Client: The site on Mycoplasma genitalium dihydrofolate reductase mixes greasy methionine, leucine and proline side chains with lysines, glutamates and polar loop backbone. How does a 64-residue minibinder cover the first kind of surface while accommodating the second?

The target is: MLIAIWAMTQEGLIGNNNTLPWMIKQELAHFKKTTLFQALLMGRKTYESLPKVFEKRTIFLLSKDQNYRFEEKGSEVKVINDFWPLIKSYQANKEKDLFICGGKSVYEQTINECDQLIVSIIKKKYKGDQFLKVDLSKFVLNEVVEFEEFNVNYYRKKQQ

The starting binder is: MKEPSNITPAELRRLQRKFPMLRFFFDEDGNAWYKPLDQKTVFPIPPDATEDEVSEYLDVWFND

Modelled complex:
């Protein structure tokens, strides 16, 4: 299955100067737990915005530079220049999940192919320069898990 | 100087001792930052963050 995972404010803010404008322990822990042992797809800027690469993931790193160098820290990193063959592979295989982890352009191009969305809604307002605006009309909100500083909204694609 | 950090120099030194894989510093305006030693990217510490909030958040990244 294809699963998009992200966090944003109620206004859709996802970043400021290529970093998160917030430090929310439980939201980061949610991401870490949810993605453990999973395959992740992310753009180069998103990968470079991580203070560390979490262990025990397979990371598909979208980059035009086939010789892009990175230090592997307990997770396998595979550089790809086109995400469509990867997406089709995981759409065909119901036994494995691919987590779409951004950035903005990757979410915008892939969200309509996702089977599920896992969206953290940050309660406080923050200042920033990067916003995500996505059409959720093809998805149904199935579950909300409440935390003090954020909620996690779980969406599934509407059945025809 | 716009919004200097709530983190004191003594608190930043404690964070530095706890996270030897990071470099912590203040800029000229009193903002606090951290930089992983193995990366070029410098990350902001929000000005209203407490030492405990920063420490607990960074534990999830680096000390789990």
């Amino acid at each position: 299955m294809l699963i998009a995972i992200w966090a944003m404010t109620q206004e859709g803010l996802i970043g400021n100067n290529n970093t998160l404008p917030w430090m929310i322990k439980q939201e980061l822990a949610h991401f870490k737990k949810t993605t453990l042992f999973q395959a992740l797809l992310m753009g180069r800027k998103t990968y470079e915005s991580l203070p560390k690469v979490f262990e025990k993931r397979t990371i598909f790193l979208l980059s035009k530079d086939q010789n892009y160098r990175f230090e592997e820290k307990g997770s396998e990193v595979k550089v790809i220049n086109d995400f469509w063959p990867l997406i089709k592979s995981y759409q065909a295989n119901k036994e494995k999940d691919l987590f779409i982890c951004g950035g903005k352009s990757v979410y915008e191009q892939t969200i309509n192919e996702c089977d599920q969305l896992i969206v953290s809604i940050i309660k406080k307002k923050y200042k920033g320069d990067q916003f995500l605006k996505v059409d959720l009309s093809k998805f149904v909100l199935n579950e909300v898990v409440e935390f003090e500083e954020f909620n996690v909204n779980y969406y599934r694609k509407k059945q025809q | 100087m716009k919004e200097p950090s709530n983190i004191t120099p003594a608190e930043l030194r404690r964070l530095q001792r706890k996270f030897p894989m990071l470099r912590f510093f203040f800029d000229e305006d009193g903002n606090a930052w951290y930089k992983p030693l193995d990366q070029k990217t410098v990350f902001p510490i929000p000005p209203d963050a407490t030492e405990d909030e920063v420490s607990e958040y960074l534990d999830v990244w680096f000390n789990d």

Consultant: Initially, binder F43 lies against target T19 and S49 to P51, while Y57, V60 and W61 on the binder's second helix surround target L28. Every structure and binding change here is a computed prediction, not a measurement. Each candidate is built on, and compared with, the incumbent, the best design so far.

Client: What is your verdict on K2Y/M21E/E28K: a help, a hindrance, or neither?

Consultant: A slight predicted help, so it becomes the incumbent. None of these loop positions holds a steady target contact before or after. Elsewhere, binder D48 gains a salt bridge to target K124 and binder V54 meets target M23, but no single mutation can take credit.

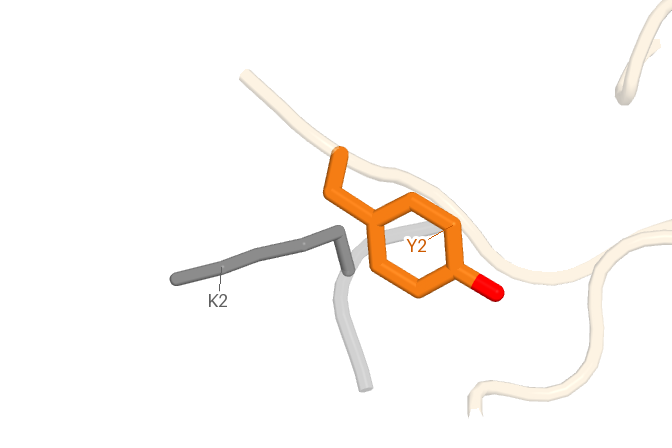
K2Y, with no target residue near enough to draw; close-ups show old side chains in gray, new ones in orange and target residues in blue. Throughout, dashed lines are the polar contacts of just the one model drawn; the text counts only contacts that most of the models share.

Client: Does F43Y/Y57M compromise binding?

Consultant: Yes, severely, in the prediction. The new tyrosine in the binder's loop hydrogen-bonds to target K73 and the E48 and L50 backbone, but leaves T19. The methionine keeps target M23 and L28 but loses I24. Added hydrogen bonds apparently cannot offset disturbed packing, though either mutation could be responsible.

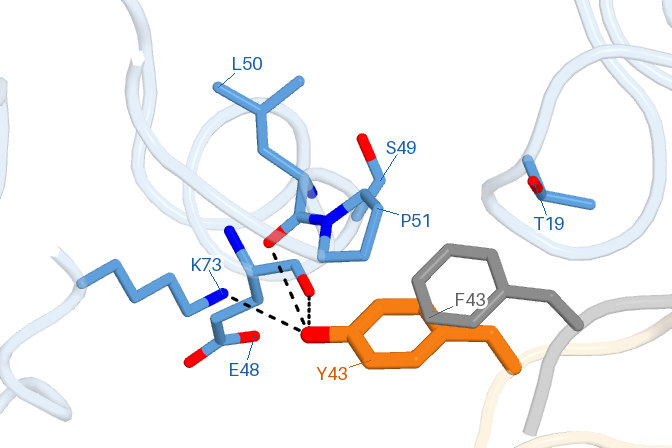
F43Y beside target T19, E48 to P51, and K73.

Client: How does P9K/K28E/P44E fare against the incumbent?

Consultant: It is predicted to fare slightly worse. Binder positions 9 and 28 make no lasting contact either way. At loop position 44, proline rests on target T19, whereas glutamate only grazes M23. That lost packing may matter, but the mutations are not separated.

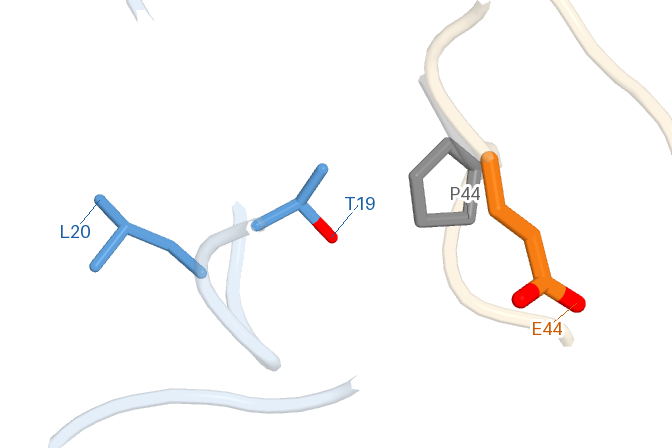
P44E with target T19 and L20.

Client: Would swapping the incumbent for D48Q improve our hit?

Consultant: No, it is modelled as a lateral change. Neutralizing this loop residue removes its salt bridge to target K124, and the glutamine finds no steady partner. The bridge seems dispensable, or perhaps new contacts between the binder's N-terminus and target N17 compensate.

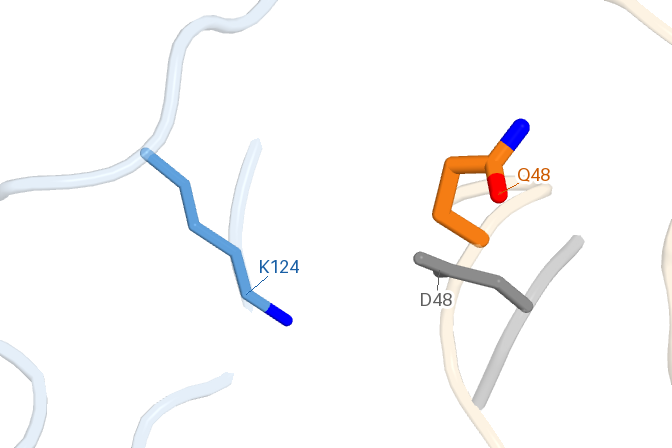
D48Q with target K124.

Client: Say whether F43N hurts or helps.

Consultant: It hurts predicted binding badly. Phenylalanine spreads across target T19, S49, L50 and P51, while the small, polar asparagine merely brushes T19 and S49. As a lone mutation, this is good evidence that the patch favors a broad hydrophobic face.

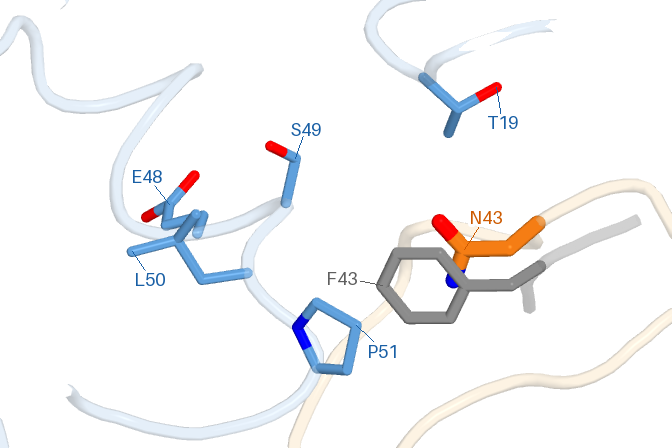
F43N with target T19 and E48 to P51.

Client: Is Q39H/F62Y a help, a hindrance, or neither?

Consultant: Neither, really, by prediction. Binder Q39 hydrogen-bonds to the backbone of target L50 and P51; histidine keeps the L50 bond and leans on E48. On the binder's helix, Y62 retains phenylalanine's contacts with target P51 and K52 and adds a bond to the P51 backbone, with no net benefit for the pair.

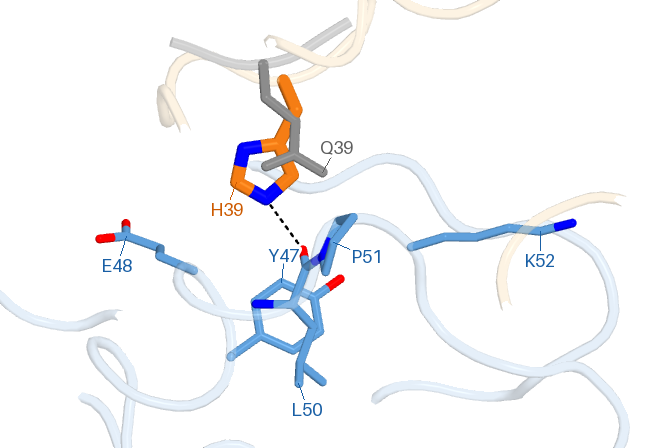
Q39H among target Y47, E48 and L50 to K52.

Client: Does P44Y compromise binding relative to the incumbent?

Consultant: No, it is a predicted improvement, and it is carried forward. Tyrosine sits on target T19 as proline does, while binder F43 gives up that contact. The binder's first three residues also gain hydrogen bonds to target N16 and N17 and a salt bridge to K127. The larger ring may cover this loop better and help the N-terminus settle nearby.

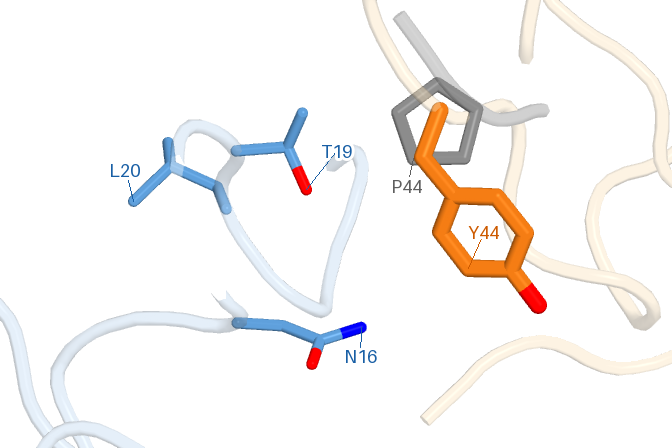
P44Y with target N16, T19 and L20.

Client: How does Q39W/W61L/D64K fare?

Consultant: About equally, as computed, so the incumbent stays. Binder W39 shifts from target L50 and P51 to E48 and K73. Leucine at 61 keeps most of tryptophan's partners but loses target L50, and binder position 64 releases target K32. New links from binder E56 and N63 to target K25 and K32 may mask those losses.

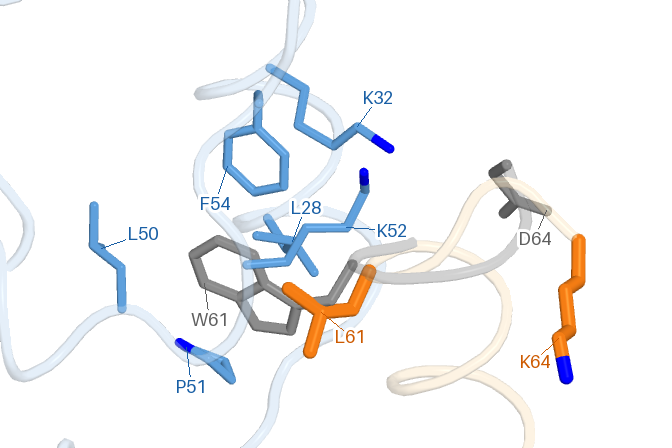
W61L and D64K with target L28, K32, L50 to K52, and F54.

Client: Would moving to N6K/Q39H improve our hit?

Consultant: No, the expected move is sideways. Binder position 6 has no stable contact in either form. Histidine at 39 bonds to the backbone of target E48 and L50 instead of L50 and P51, suggesting that this stretch accepts different hydrogen-bond donors.

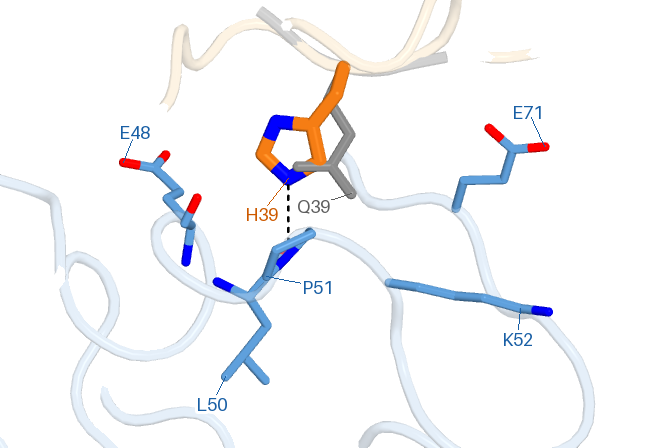
Q39H with target E48, L50 to K52, and E71.

Client: Does Y44R hurt or help?

Consultant: It hurts, according to the prediction. Arginine only skims target N16, T19 and M23, where tyrosine lies against T19, and the binder's N-terminus loses its hydrogen bonds to target N16 and N17. Like glutamate earlier, a flexible charged chain seems a poor substitute for a ring here.

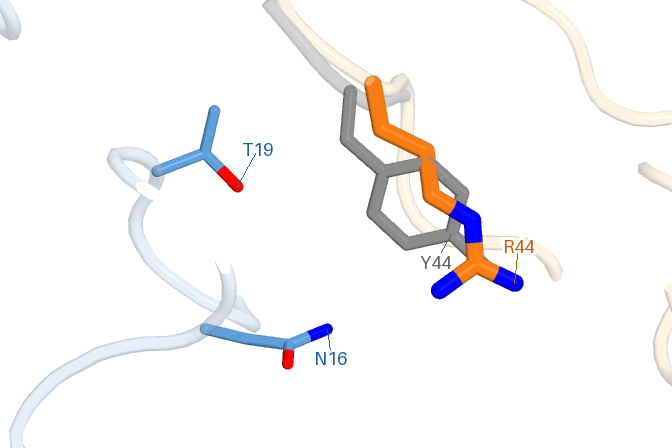
Y44R with target N16 and T19.

Client: Your verdict on Y2F/N31Q/P46A?

Consultant: Neither help nor hindrance, as modelled. Without its hydroxyl, binder residue 2 trades a hydrogen bond to target N17 for packing along N16, N17 and T19. Binder strand position 31 stays out of the interface, and alanine at 46 touches target W22 and M23 just as proline does.

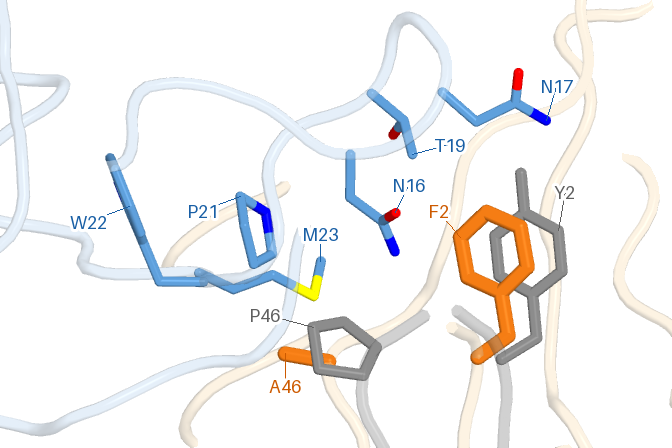
P46A and Y2F with target N16, N17, T19 and P21 to M23.

Client: Does T41K/D48Q compromise binding?

Consultant: No, predicted binding improves, and this candidate becomes the incumbent. Lysine lies along target E48, replacing threonine's hydrogen bond to its backbone. Binder D48 has no steady partner by now, whereas Q48 bonds to the backbone of target K125 and K127 and rests on Y126. Since D48Q alone is neutral in an earlier design, the gain may depend on the lysine or the changed surroundings.

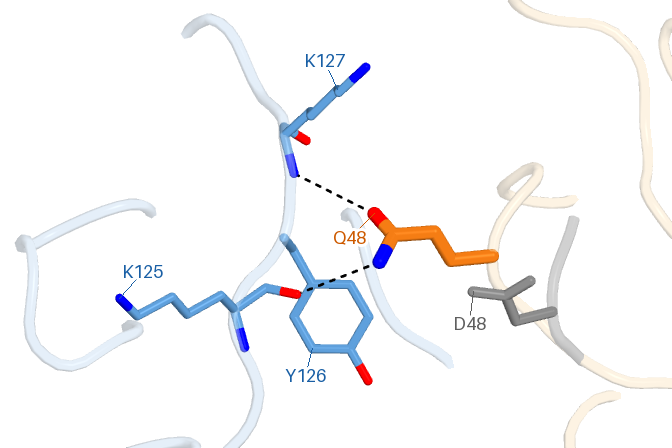
D48Q with target K125, Y126 and K127.

Client: How does P46A fare by itself?

Consultant: About equally, in the model. Proline touches target P21 and M23; alanine touches W22 and M23. Either small nonpolar residue appears sufficient in this binder loop, and proline stays.

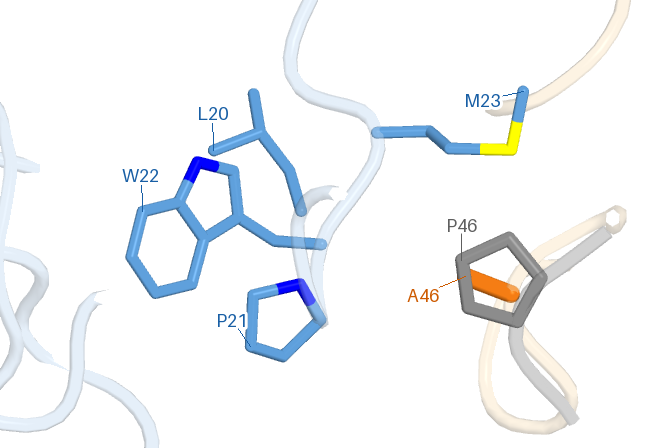
P46A beside target L20 to M23.

Client: Would swapping in K41I improve our hit?

Consultant: No, it is a predicted setback. Both side chains lie against target E48, so that contact alone does not explain it. Lysine's positive charge plausibly suits the glutamate's neighborhood better than a branched hydrocarbon does, although no salt bridge appears.

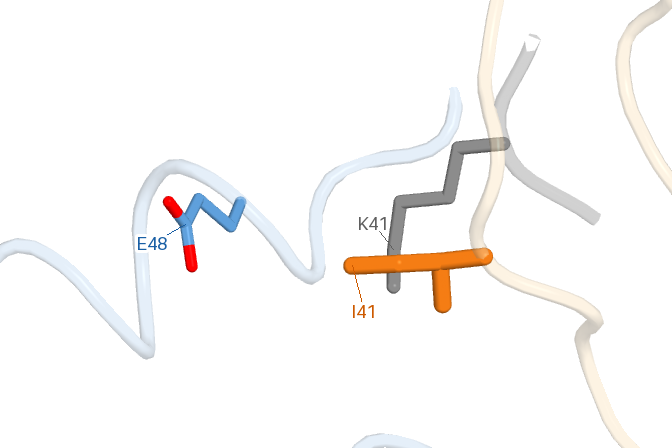
K41I with target E48.

Client: Say whether Y57F hurts or helps.

Consultant: It hurts computed binding. The ring keeps target M23, I24 and L28 and even adds L20, so lost packing is no explanation. The hydroxyl is the only chemical difference and seems to matter, despite having no evident hydrogen-bond partner on the target.

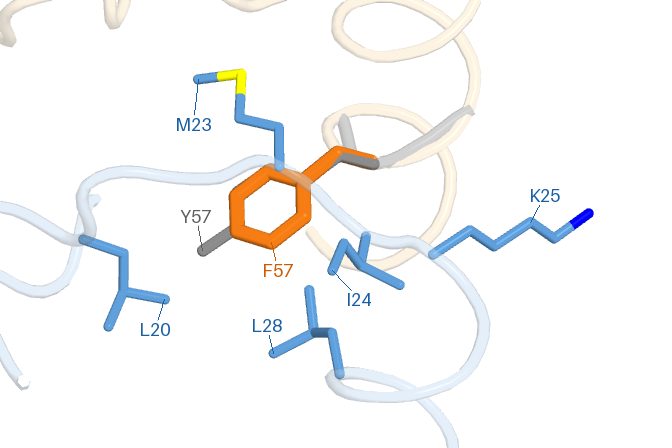
Y57F among target L20, M23, I24, K25 and L28.

Client: Is A49L/W61Y a help, a hindrance, or neither?

Consultant: A large predicted hindrance. Leucine meets target M23 as alanine does, while tyrosine at 61 loses target L50 and gains a backbone hydrogen bond with K52. Because an earlier candidate tolerates losing that L50 contact, I suspect extra bulk at binder 49 or a hydroxyl in a greasy spot at 61, but neither is isolated.

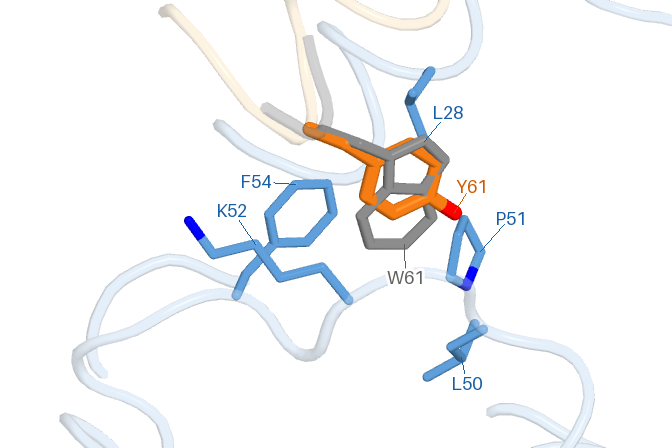
W61Y with target L28, L50 to K52, and F54.

Client: Does P46W/W61L compromise binding?

Consultant: Yes, the predicted loss is large. Tryptophan at 46 reaches target N16 and L20 through M23, adding hydrogen bonds to the backbone, while leucine at 61 gives up target L50 and K52. Binder K41 and F43 also lose contacts. W61L appears in a neutral candidate earlier, so the bulky W46 may be displacing the binder, though both mutations could contribute.

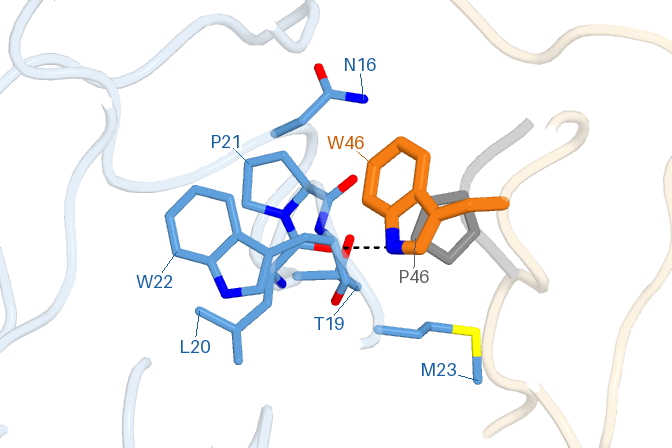
P46W with target N16 and T19 to M23.

Client: How does Y34F/Y57F fare against the incumbent?

Consultant: It is predicted to fare worse. Binder strand residue 34 touches target P51 with or without its hydroxyl, and F57 again adds target L20 to M23, I24 and L28. The outcome resembles Y57F alone, which points to that mutation, with no sign of rescue from Y34F.

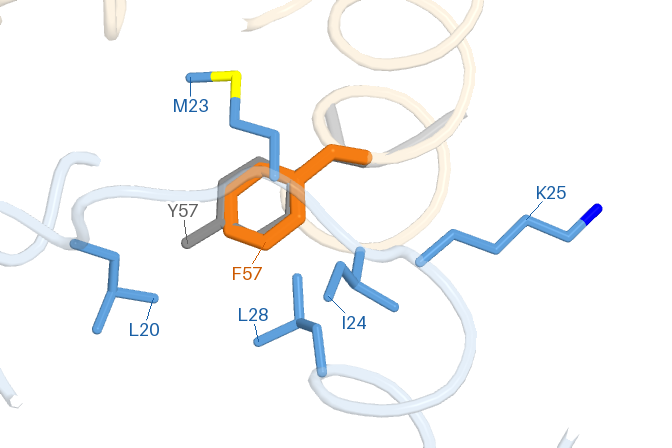
Y57F with target L20, M23 to K25, and L28.

Client: Which design is best overall?

Consultant: The one carrying K2Y/M21E/E28K/T41K/P44Y/D48Q. It is predicted to bind far better than the start, and its interface is modelled with confidence.

Its sequence is: MYEPSNITPAELRRLQRKFPELRFFFDKDGNAWYKPLDQKKVFYIPPQATEDEVSEYLDVWFND

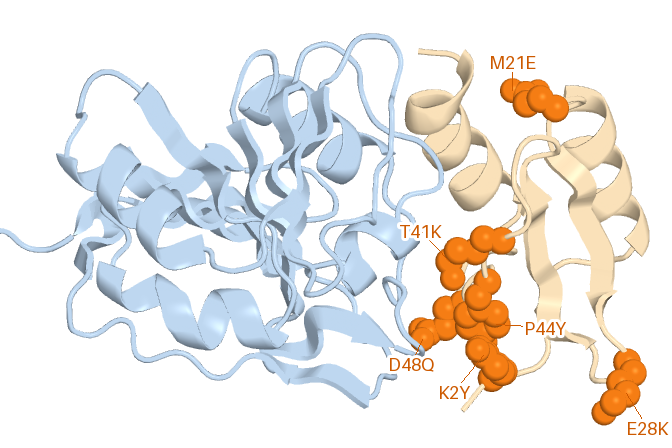
The whole final complex, with the target in pale blue, the binder in pale orange and side chains that differ from the start as orange spheres.

Client: So what does this target want from a binder?

Consultant: The predictions favor an aromatic core: binder F43 on target S49 to P51, binder Y57, hydroxyl included, on target M23, I24 and L28, and binder W61 between target L28 and the loop around P51. Single mutations support the first two. The case for tryptophan is less certain, since it only changes alongside other residues.

Around that core, they favor tyrosine at binder 44 over target T19, and lysine at binder 41 beside target E48 together with glutamine at binder 48 against the backbone of target K125 and K127. Binder 39 accepts several hydrogen-bond donors, and binder 46 takes proline or alanine.

On the binder, they argue against a small polar residue at 43, charge at 44, isoleucine at 41 and phenylalanine at 57, and more tentatively against a hydroxyl at 43 or 61 and bulk at 46 or 49. Extra contacts alone are a poor guide, since several candidates add them and are still predicted to bind worse.